The target was a carboxymuconolactone decarboxylase family protein from Pseudomonadota.

Target sequence: MAIIETVSPESATGEIADIYEQTKQRIGYIPNSHVLYSANPLVLRQQAEYIQSIMQHKTLSPALMASIRVLVSQSTQCAYCVDRNTHMLVNYFGWTIDQVAATKENYMNSPLSDKEKALLGLVIQSVKDSHSVSAKDIESMHGLGWTDGDIFDAIHHGARMVAADIVINAFKVEMD

Starting binder sequence: MTTEEVEKAMEKARKEYQKAVRDFRKRVKESGDPDNFEKNFKEYNQLYRDYRKKQRALYSLLKQ

Here is the predicted structure of the unmutated complex.
């Protein structure tokens, strides 16, 4: 599963078992990337709460969120995360393999709306060179109808994906 | 099983999975609540998990 000790779903008790049950009820299974966080039960709880919040997001579509995760995880070389989120785009949202490949080459090739592609691009820019984001970039997003809250949530989601990718890579988390 | 038999079983599993996800997308589109991402995401993940379990079991026969 990983190169550090974690709590398996089968052996879990107490709060970890409760969090795993909530994850299973919400997601349908317990991914290895979630099991990794059982190395610190407080962090597992915080991660589960965050995932719940993004699943209920009212303005950032699930396809946009999955695209953020694919492109960020490509840049961090996290095969686990690229695979899971590519599967979601293809099989849940019905994107073609060619559409996903084109998106990976250049986010502008994505079948997302122009409004969504602009925000996706800003997230990728932020992850690669956070100092480059300007007030003019923010005003451009406002002009497309994104609020400050939307912009924050998108860039924050990209940043959280980087953090997850680092620990998934570092601890050699196995594919599900 | 022979290597050839395992490879054919893997392709059959892949085709069955692809049909299941197409049927899933059709049900989501035809449902009275196609925007219920939380409900639909759980169902999708269970299809994906079942396929992954079968795929791993078949790969173990090839001793990757």

All structures and binding effects described here were predicted by computation, and none was measured experimentally.

Round 1 introduced V21A and R52K into the starting binder, and the predicted effect was strongly negative. Val21, in the first helix, had rested against target Asn91, while Arg52, in the second, had hydrogen-bonded to the backbone of target Asp176. The variant could not be placed reliably on the target, so the loss could not be traced to either shorter side chain.

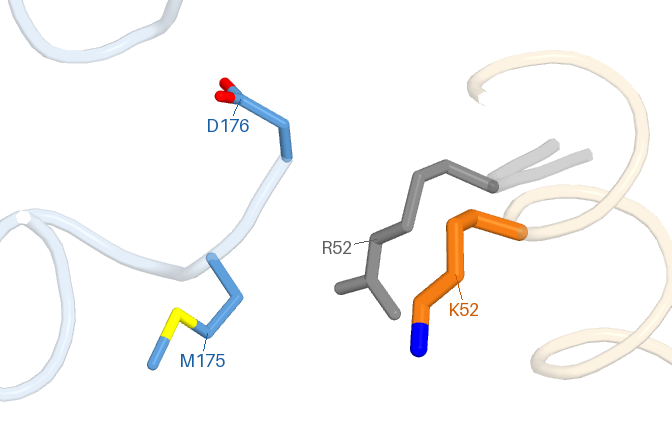
R52K is shown near target Met175 and Asp176, with the old side chain in gray, the new one in orange and target residues in blue. Throughout, dashed lines are the polar contacts of just the one model drawn; the text follows the consensus of the predictions, so the two can differ.

In round 2, R49H was predicted to stabilize the complex and became part of the baseline. Histidine kept the contact that arginine had made with target Tyr29, although binder Phe41 lost touch with target Ile27. A compact ring may suit the neighboring tyrosine better than a long, flexible cation, but the contacts alone did not explain the gain.

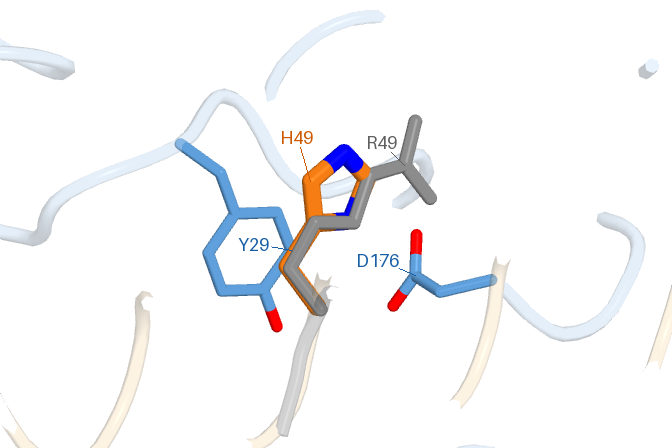
R49H is shown with target Tyr29 and Asp176.

Round 3 paired F24M with Y48R, which was expected to reduce affinity sharply. Met24, in the first helix, still met target Tyr92. In the second helix, Arg48 stayed against target His87 and formed a salt bridge with target Asp83, but lacked the tyrosine's contact with target Tyr29. The new charge pair apparently could not make up for removing both aromatic rings.

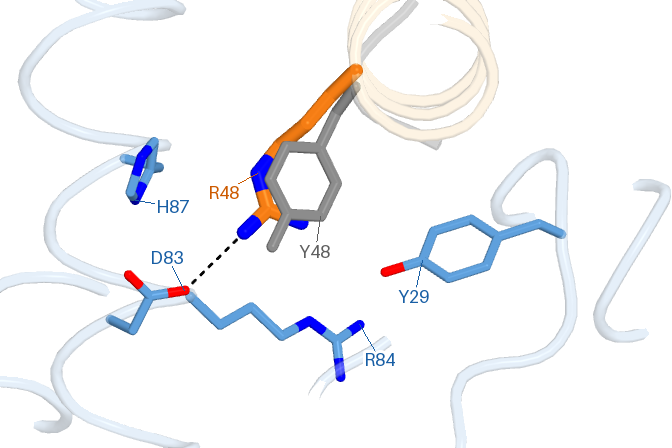
Y48R is shown with target Tyr29, Asp83, Arg84 and His87.

With F24H, E38Y, Y44F and Q46K in round 4, the binder was much less likely to bind, by the model. No dependable arrangement emerged. In the baseline, Phe24 had contacted target Tyr92, Glu38 had hydrogen-bonded to target Gln56, and Gln46 had lain against target Gly28. Tyr44 had hydrogen-bonded to the backbone of target His87 and Met88, so losing its hydroxyl was one plausible cost among several.

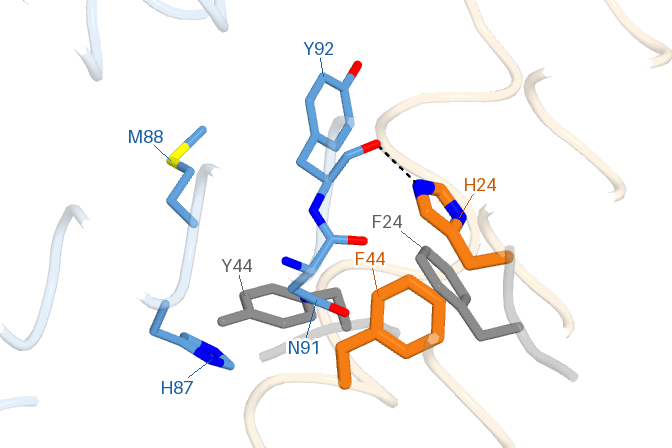
Y44F and F24H are shown with target His87, Met88, Asn91 and Tyr92.

Round 5 combined Y17F and V21A, which were predicted to boost binding and were carried forward. Both lay in the first helix. Tyr17 had hydrogen-bonded to target His87, whereas Phe17 leaned against target Asn91, a contact that Ala21 also retained. The smaller residue at 21 may have made room for the ring, though neither substitution was tested alone. The result also showed that Ala21, present in round 1, could be tolerated.

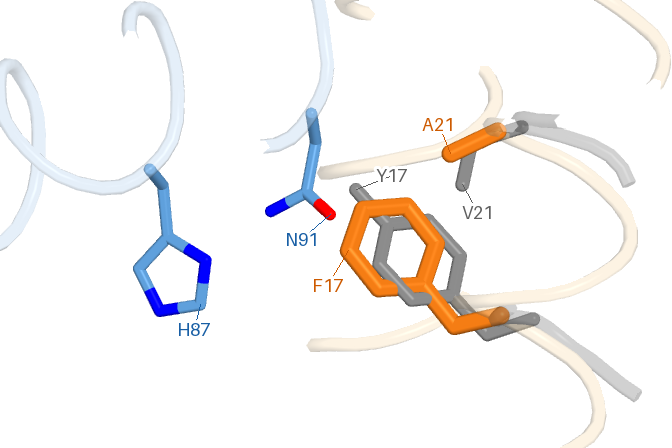
Y17F and V21A are shown with target His87 and Asn91.

The substitutions of round 6, R25N, E38P, N40K and K42H, were predicted to destabilize the complex severely. Arg25 had reached from the first helix to the backbone of target Asn91, and Lys42 had hydrogen-bonded to the backbone of target Gln25. Glu38 had engaged target Met55 and Gln56, and Asn40 target Tyr92. The variant's position was uncertain, but shorter side chains at 25 and 42 and a proline within the second helix were all possible liabilities.

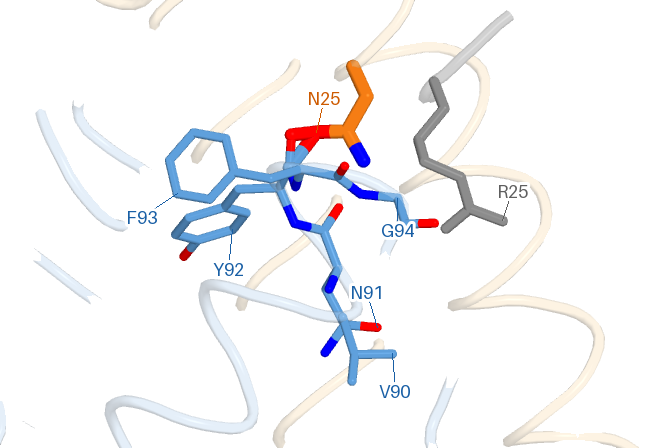
R25N is shown with target Val90, Asn91, Tyr92, Phe93 and Gly94.

For F17Y, A21D, Y44H and R56K in round 7, the predicted effect was markedly negative. The model gave no trustworthy complex. Asp21 put a charge where alanine, alongside Phe17, had met target Asn91. His44 and Lys56 shortened side chains that had hydrogen-bonded to the backbone of target His87 and Asp176, respectively, and may have fallen short of those partners.

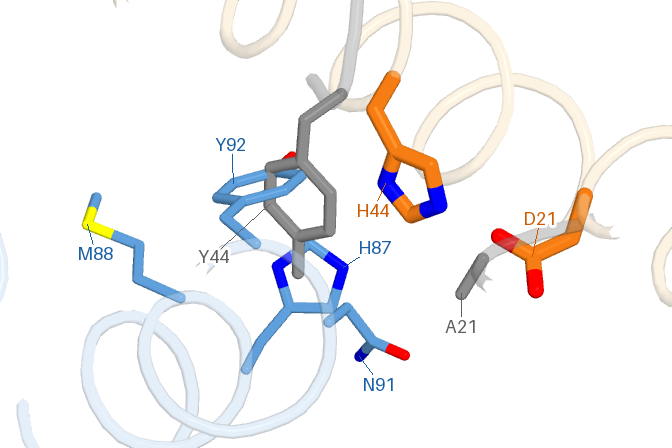
Y44H and A21D are shown with target His87, Met88, Asn91 and Tyr92.

Round 8 tested F17L, R25M, F37N and Y48L, a set expected to reduce affinity greatly. Its binding mode was unresolved. Phe37, in the second helix, had occupied a hydrophobic patch formed by target Met55, Pro62, Met88 and Tyr92, an unlikely home for asparagine. Met25 could not reproduce arginine's hydrogen bond, and the leucines replaced rings that had met target Asn91, Tyr29 and His87.

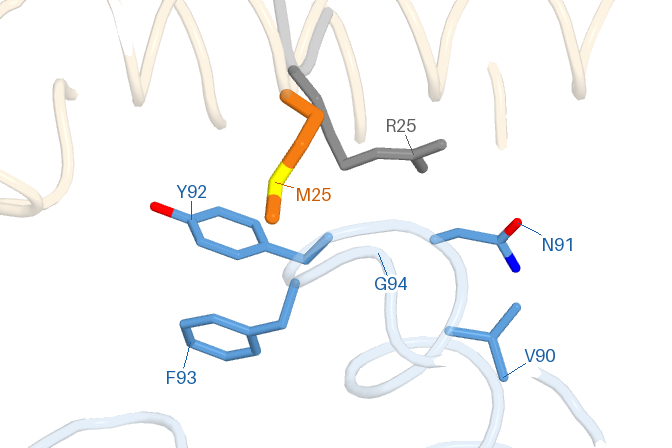
R25M is shown with target Val90 through Gly94, with the variant superimposed on the earlier design's pose.

In round 9, F17M, F24E, R25D and F37Y were predicted to diminish binding drastically. Again the binder had no well-defined placement. Acidic residues now stood where Phe24 had met target Tyr92 and Arg25 had donated a hydrogen bond to the target backbone, roles that carboxylates would fill poorly. Any cost of methionine beside target Asn91, or of a hydroxyl in the hydrophobic patch, could not be separated out.

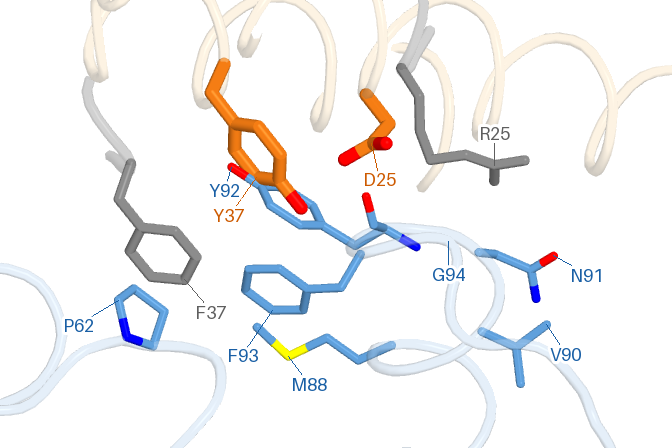
R25D and F37Y are shown with target Pro62, Met88 and Val90 through Gly94, with the variant overlaid on the earlier design's pose.

A21S, E38W, N40K and R52K made the round 10 variant far less likely to bind, by the model. Its contacts could not be assigned with confidence. Bulky Trp38 replaced a hydrogen-bonding partner of target Gln56, and Lys40 brought a charge to a position beside target Tyr92. Either might have interfered, as might the changes facing target Asn91 and Asp176.

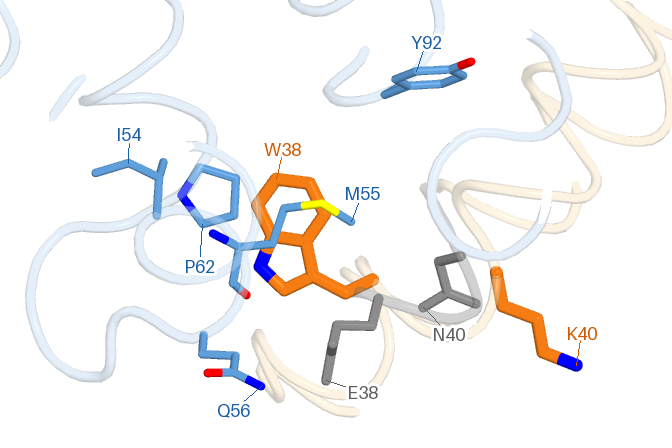
E38W and N40K are shown with target Ile54, Met55, Gln56, Pro62 and Tyr92.

Round 11 applied F41V and Y48L to the second helix, and a large destabilization of the complex was predicted. Phe41 had sat against target Met55 and Met88, which valine only grazed. Leu48 kept target His87 but lost Tyr29. Binder Phe37 also exchanged target Met55 for Phe93, and Arg52 lost its hydrogen bond to target Asp176. Together, the smaller side chains probably left the interface underfilled.

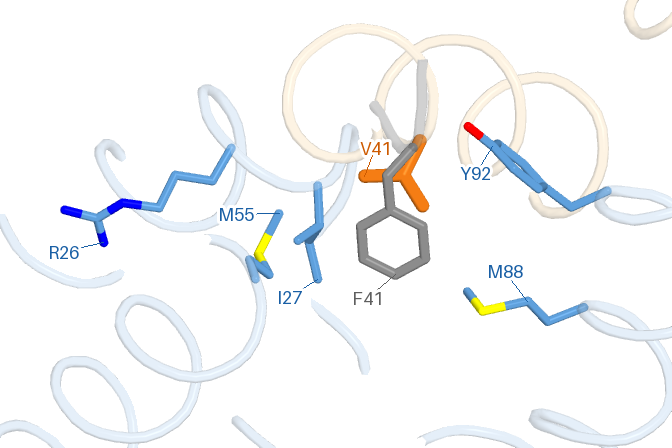
F41V is shown with target Arg26, Ile27, Met55, Met88 and Tyr92.

Round 12 brought Q18N, N45G, R52K and S60K, which were expected to enhance affinity and formed the new baseline. Lys52 traded arginine's backbone hydrogen bond for a salt bridge with target Asp83 while staying against target Asp176. Gly45 gave up asparagine's hydrogen bond to the backbone of target Ile27 and only brushed that region. Asn18 made slight contact with target Asn91, and position 60 had no persistent partner before or after.

Elsewhere, binder Phe37 gained target Phe93, Phe41 gained target Tyr92, and Lys42 hydrogen-bonded to target Gln25, while Phe37, Glu38 and Asn40 lost target Met88, Met55 and Tyr92, respectively. The salt bridge and a resettling of the second helix may both have helped. R52K could not be credited alone, particularly as it had appeared in the unfavorable rounds 1 and 10.

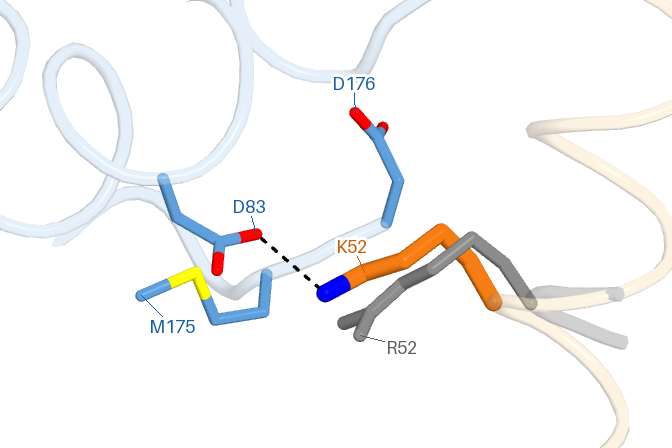
R52K is shown with target Asp83, Met175 and Asp176.

F41R, the sole substitution in round 13, was predicted to diminish binding severely. Phenylalanine had nestled among target Ile27, Met55, Met88 and Tyr92, and the arginine variant found no convincing position. Burying a charge among these largely nonpolar side chains was the likely penalty.

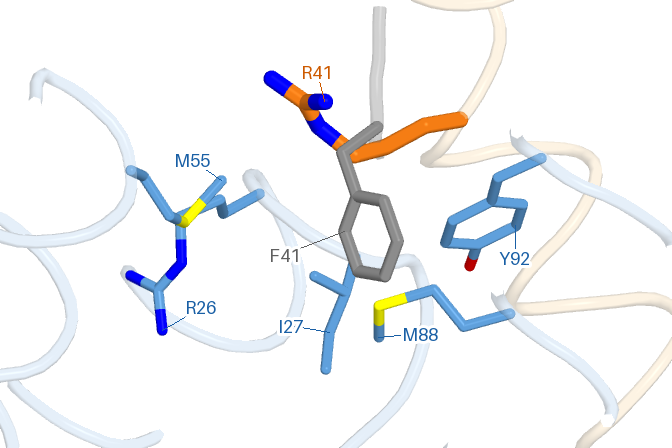
F41R is shown with target Arg26, Ile27, Met55, Met88 and Tyr92.

In round 14, F24W and Q46K had a strongly negative predicted effect. Trp24 and Lys46 retained their predecessors' contacts with target Tyr92 and Gly28. However, binder Arg25 lost a hydrogen bond to the backbone of target Val90, Glu38 fitted less closely against target Gln56, and Phe41 lost target Tyr92, which Asn40 regained. The larger indole may have displaced its neighbors, although the lysine could also have contributed.

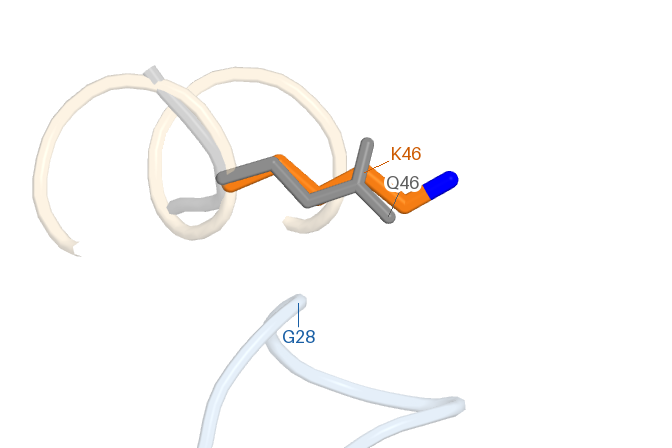
Q46K is shown with target Gly28.

Round 15 joined F17H with F24I and was expected to reduce affinity. His17 only skimmed target Asn91, and Ile24 had no lasting contact in place of phenylalanine's with target Tyr92. Binder Glu38 recovered target Met55, but this apparently did not offset the looser fit of the first helix.

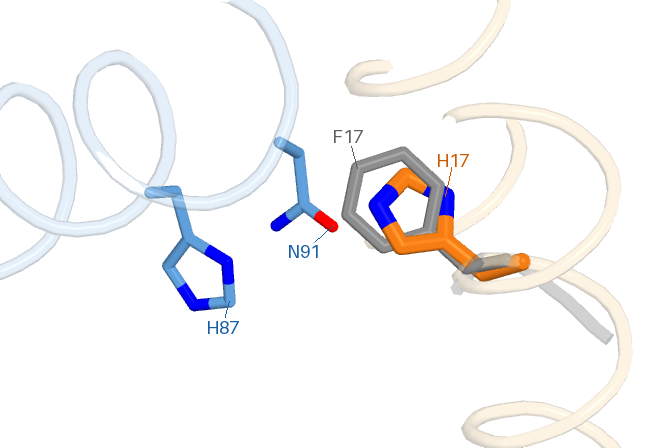
F17H is shown with target His87 and Asn91.

A21L, R25V, F37V and Y44F, made in round 16, were predicted to destabilize the complex substantially. Val25 lacked arginine's hydrogen bonds to the backbone of target Val90 and Asn91, and Phe44 stayed in place without tyrosine's bonds to target His87 and Met88. Val37 kept target Met55 and Pro62 but no longer reached Tyr92 or Phe93. Leu21 still met target Asn91 while binder Phe17 lost it, suggesting crowding.

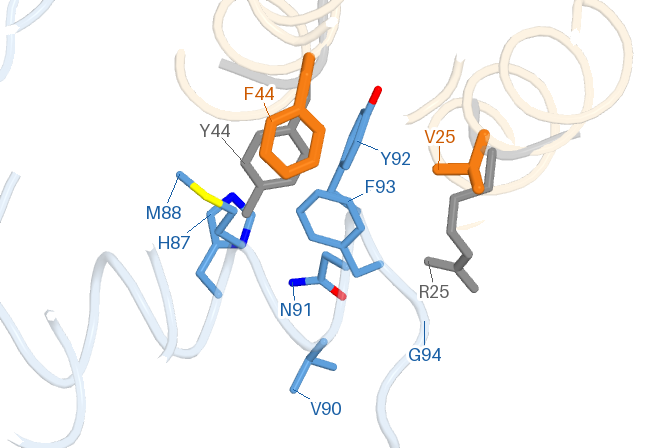
Y44F and R25V are shown with target His87, Met88 and Val90 through Gly94.

Round 17 tested F37A alone, leaving the binder less likely to bind, by the model. Phenylalanine had spanned target Met55, Pro62, Tyr92 and Phe93, whereas alanine scarcely reached Met55. Binder Phe41 picked up target Pro62 but lost Ile27, Asn40 met target Tyr92, and Glu38 parted from target Gln56. These adjustments seemingly did not replace the missing ring.

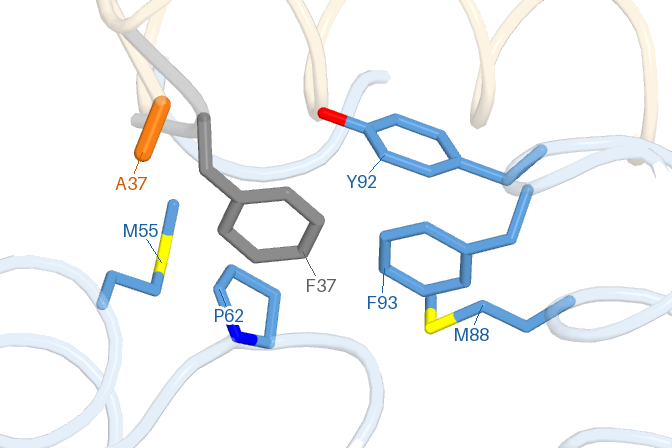
F37A is shown with target Met55, Pro62, Met88, Tyr92 and Phe93.

In round 18, A21S and F41I were predicted to leave binding essentially unchanged, and the baseline was retained. Ser21 added a hydrogen bond to target Asn91, while Ile41 kept target Ile27, Met88 and Tyr92 but lost Met55. Binder Phe37 shifted from target Met55 to Met88, Asn40 gained target Tyr92, and Tyr44 lost its bond to the backbone of target Met88. Gains and losses appeared to balance.

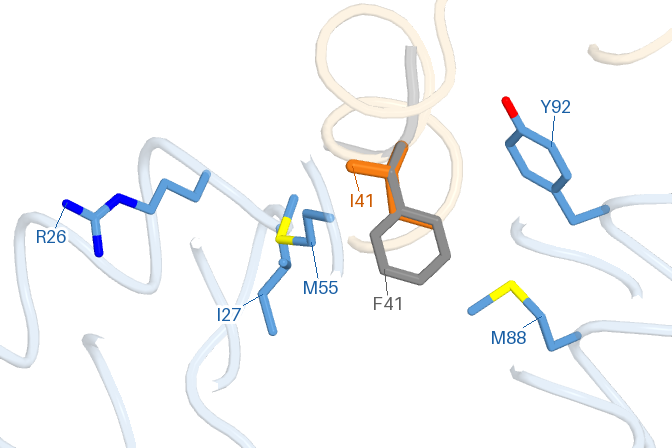
F41I, made alongside A21S, is shown with target Arg26, Ile27, Met55, Met88 and Tyr92.

Round 19 introduced F41I by itself, with a neutral predicted effect, and it was not adopted. Isoleucine contacted target Ile27 and Tyr92 but neither methionine, and the neighboring binder residues adjusted as in round 18. Position 41 therefore seemed to need hydrophobic bulk more than an aromatic ring, and the serine of round 18 had evidently added little.

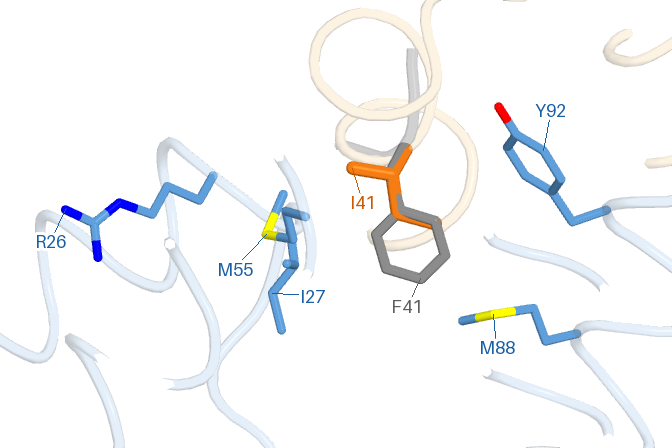
F41I is shown with target Arg26, Ile27, Met55, Met88 and Tyr92.

The best design was that of round 12, carrying Y17F, Q18N, V21A, N45G, R49H, R52K and S60K. Its interface was modelled with confidence, and it was much more likely to bind than the starting design, by the model.

Final binder sequence: MTTEEVEKAMEKARKEFNKAARDFRKRVKESGDPDNFEKNFKEYGQLYHDYKKKQRALYKLLKQ

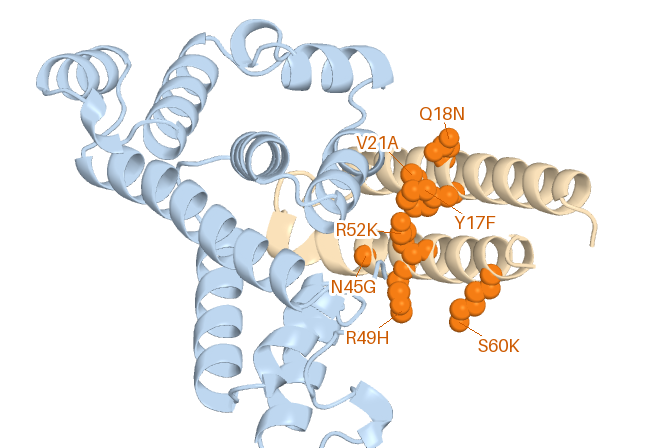
The final complex is shown with the target in pale blue, the binder in pale orange and the side chains that differ from the start as orange spheres.

Overall, the predictions favored large hydrophobic side chains at binder positions 37 and 41, covering target Ile27, Met55, Pro62, Met88, Tyr92 and Phe93. Phenylalanine suited both, and isoleucine was tolerated at 41. Histidine was preferred to arginine at 49, beside target Tyr29.

Evidence for the other positions came from combined substitutions and was less specific. It favored Phe17 with a small residue at 21 against target Asn91, Phe24 against target Tyr92, and Tyr48 against target Tyr29 and His87. The preferred polar anchors were Arg25 and Tyr44, hydrogen-bonded to the target backbone between His87 and Asn91, supported by Glu38 at target Gln56, Lys42 at target Gln25, and basic residues at 52 and 56 facing target Asp83 and Asp176. The changes to avoid, according to the predictions, were a charge at 41, a small side chain at 37, and combinations that removed the rings at 24 and 48 or the hydrogen-bond donors at 25 and 44.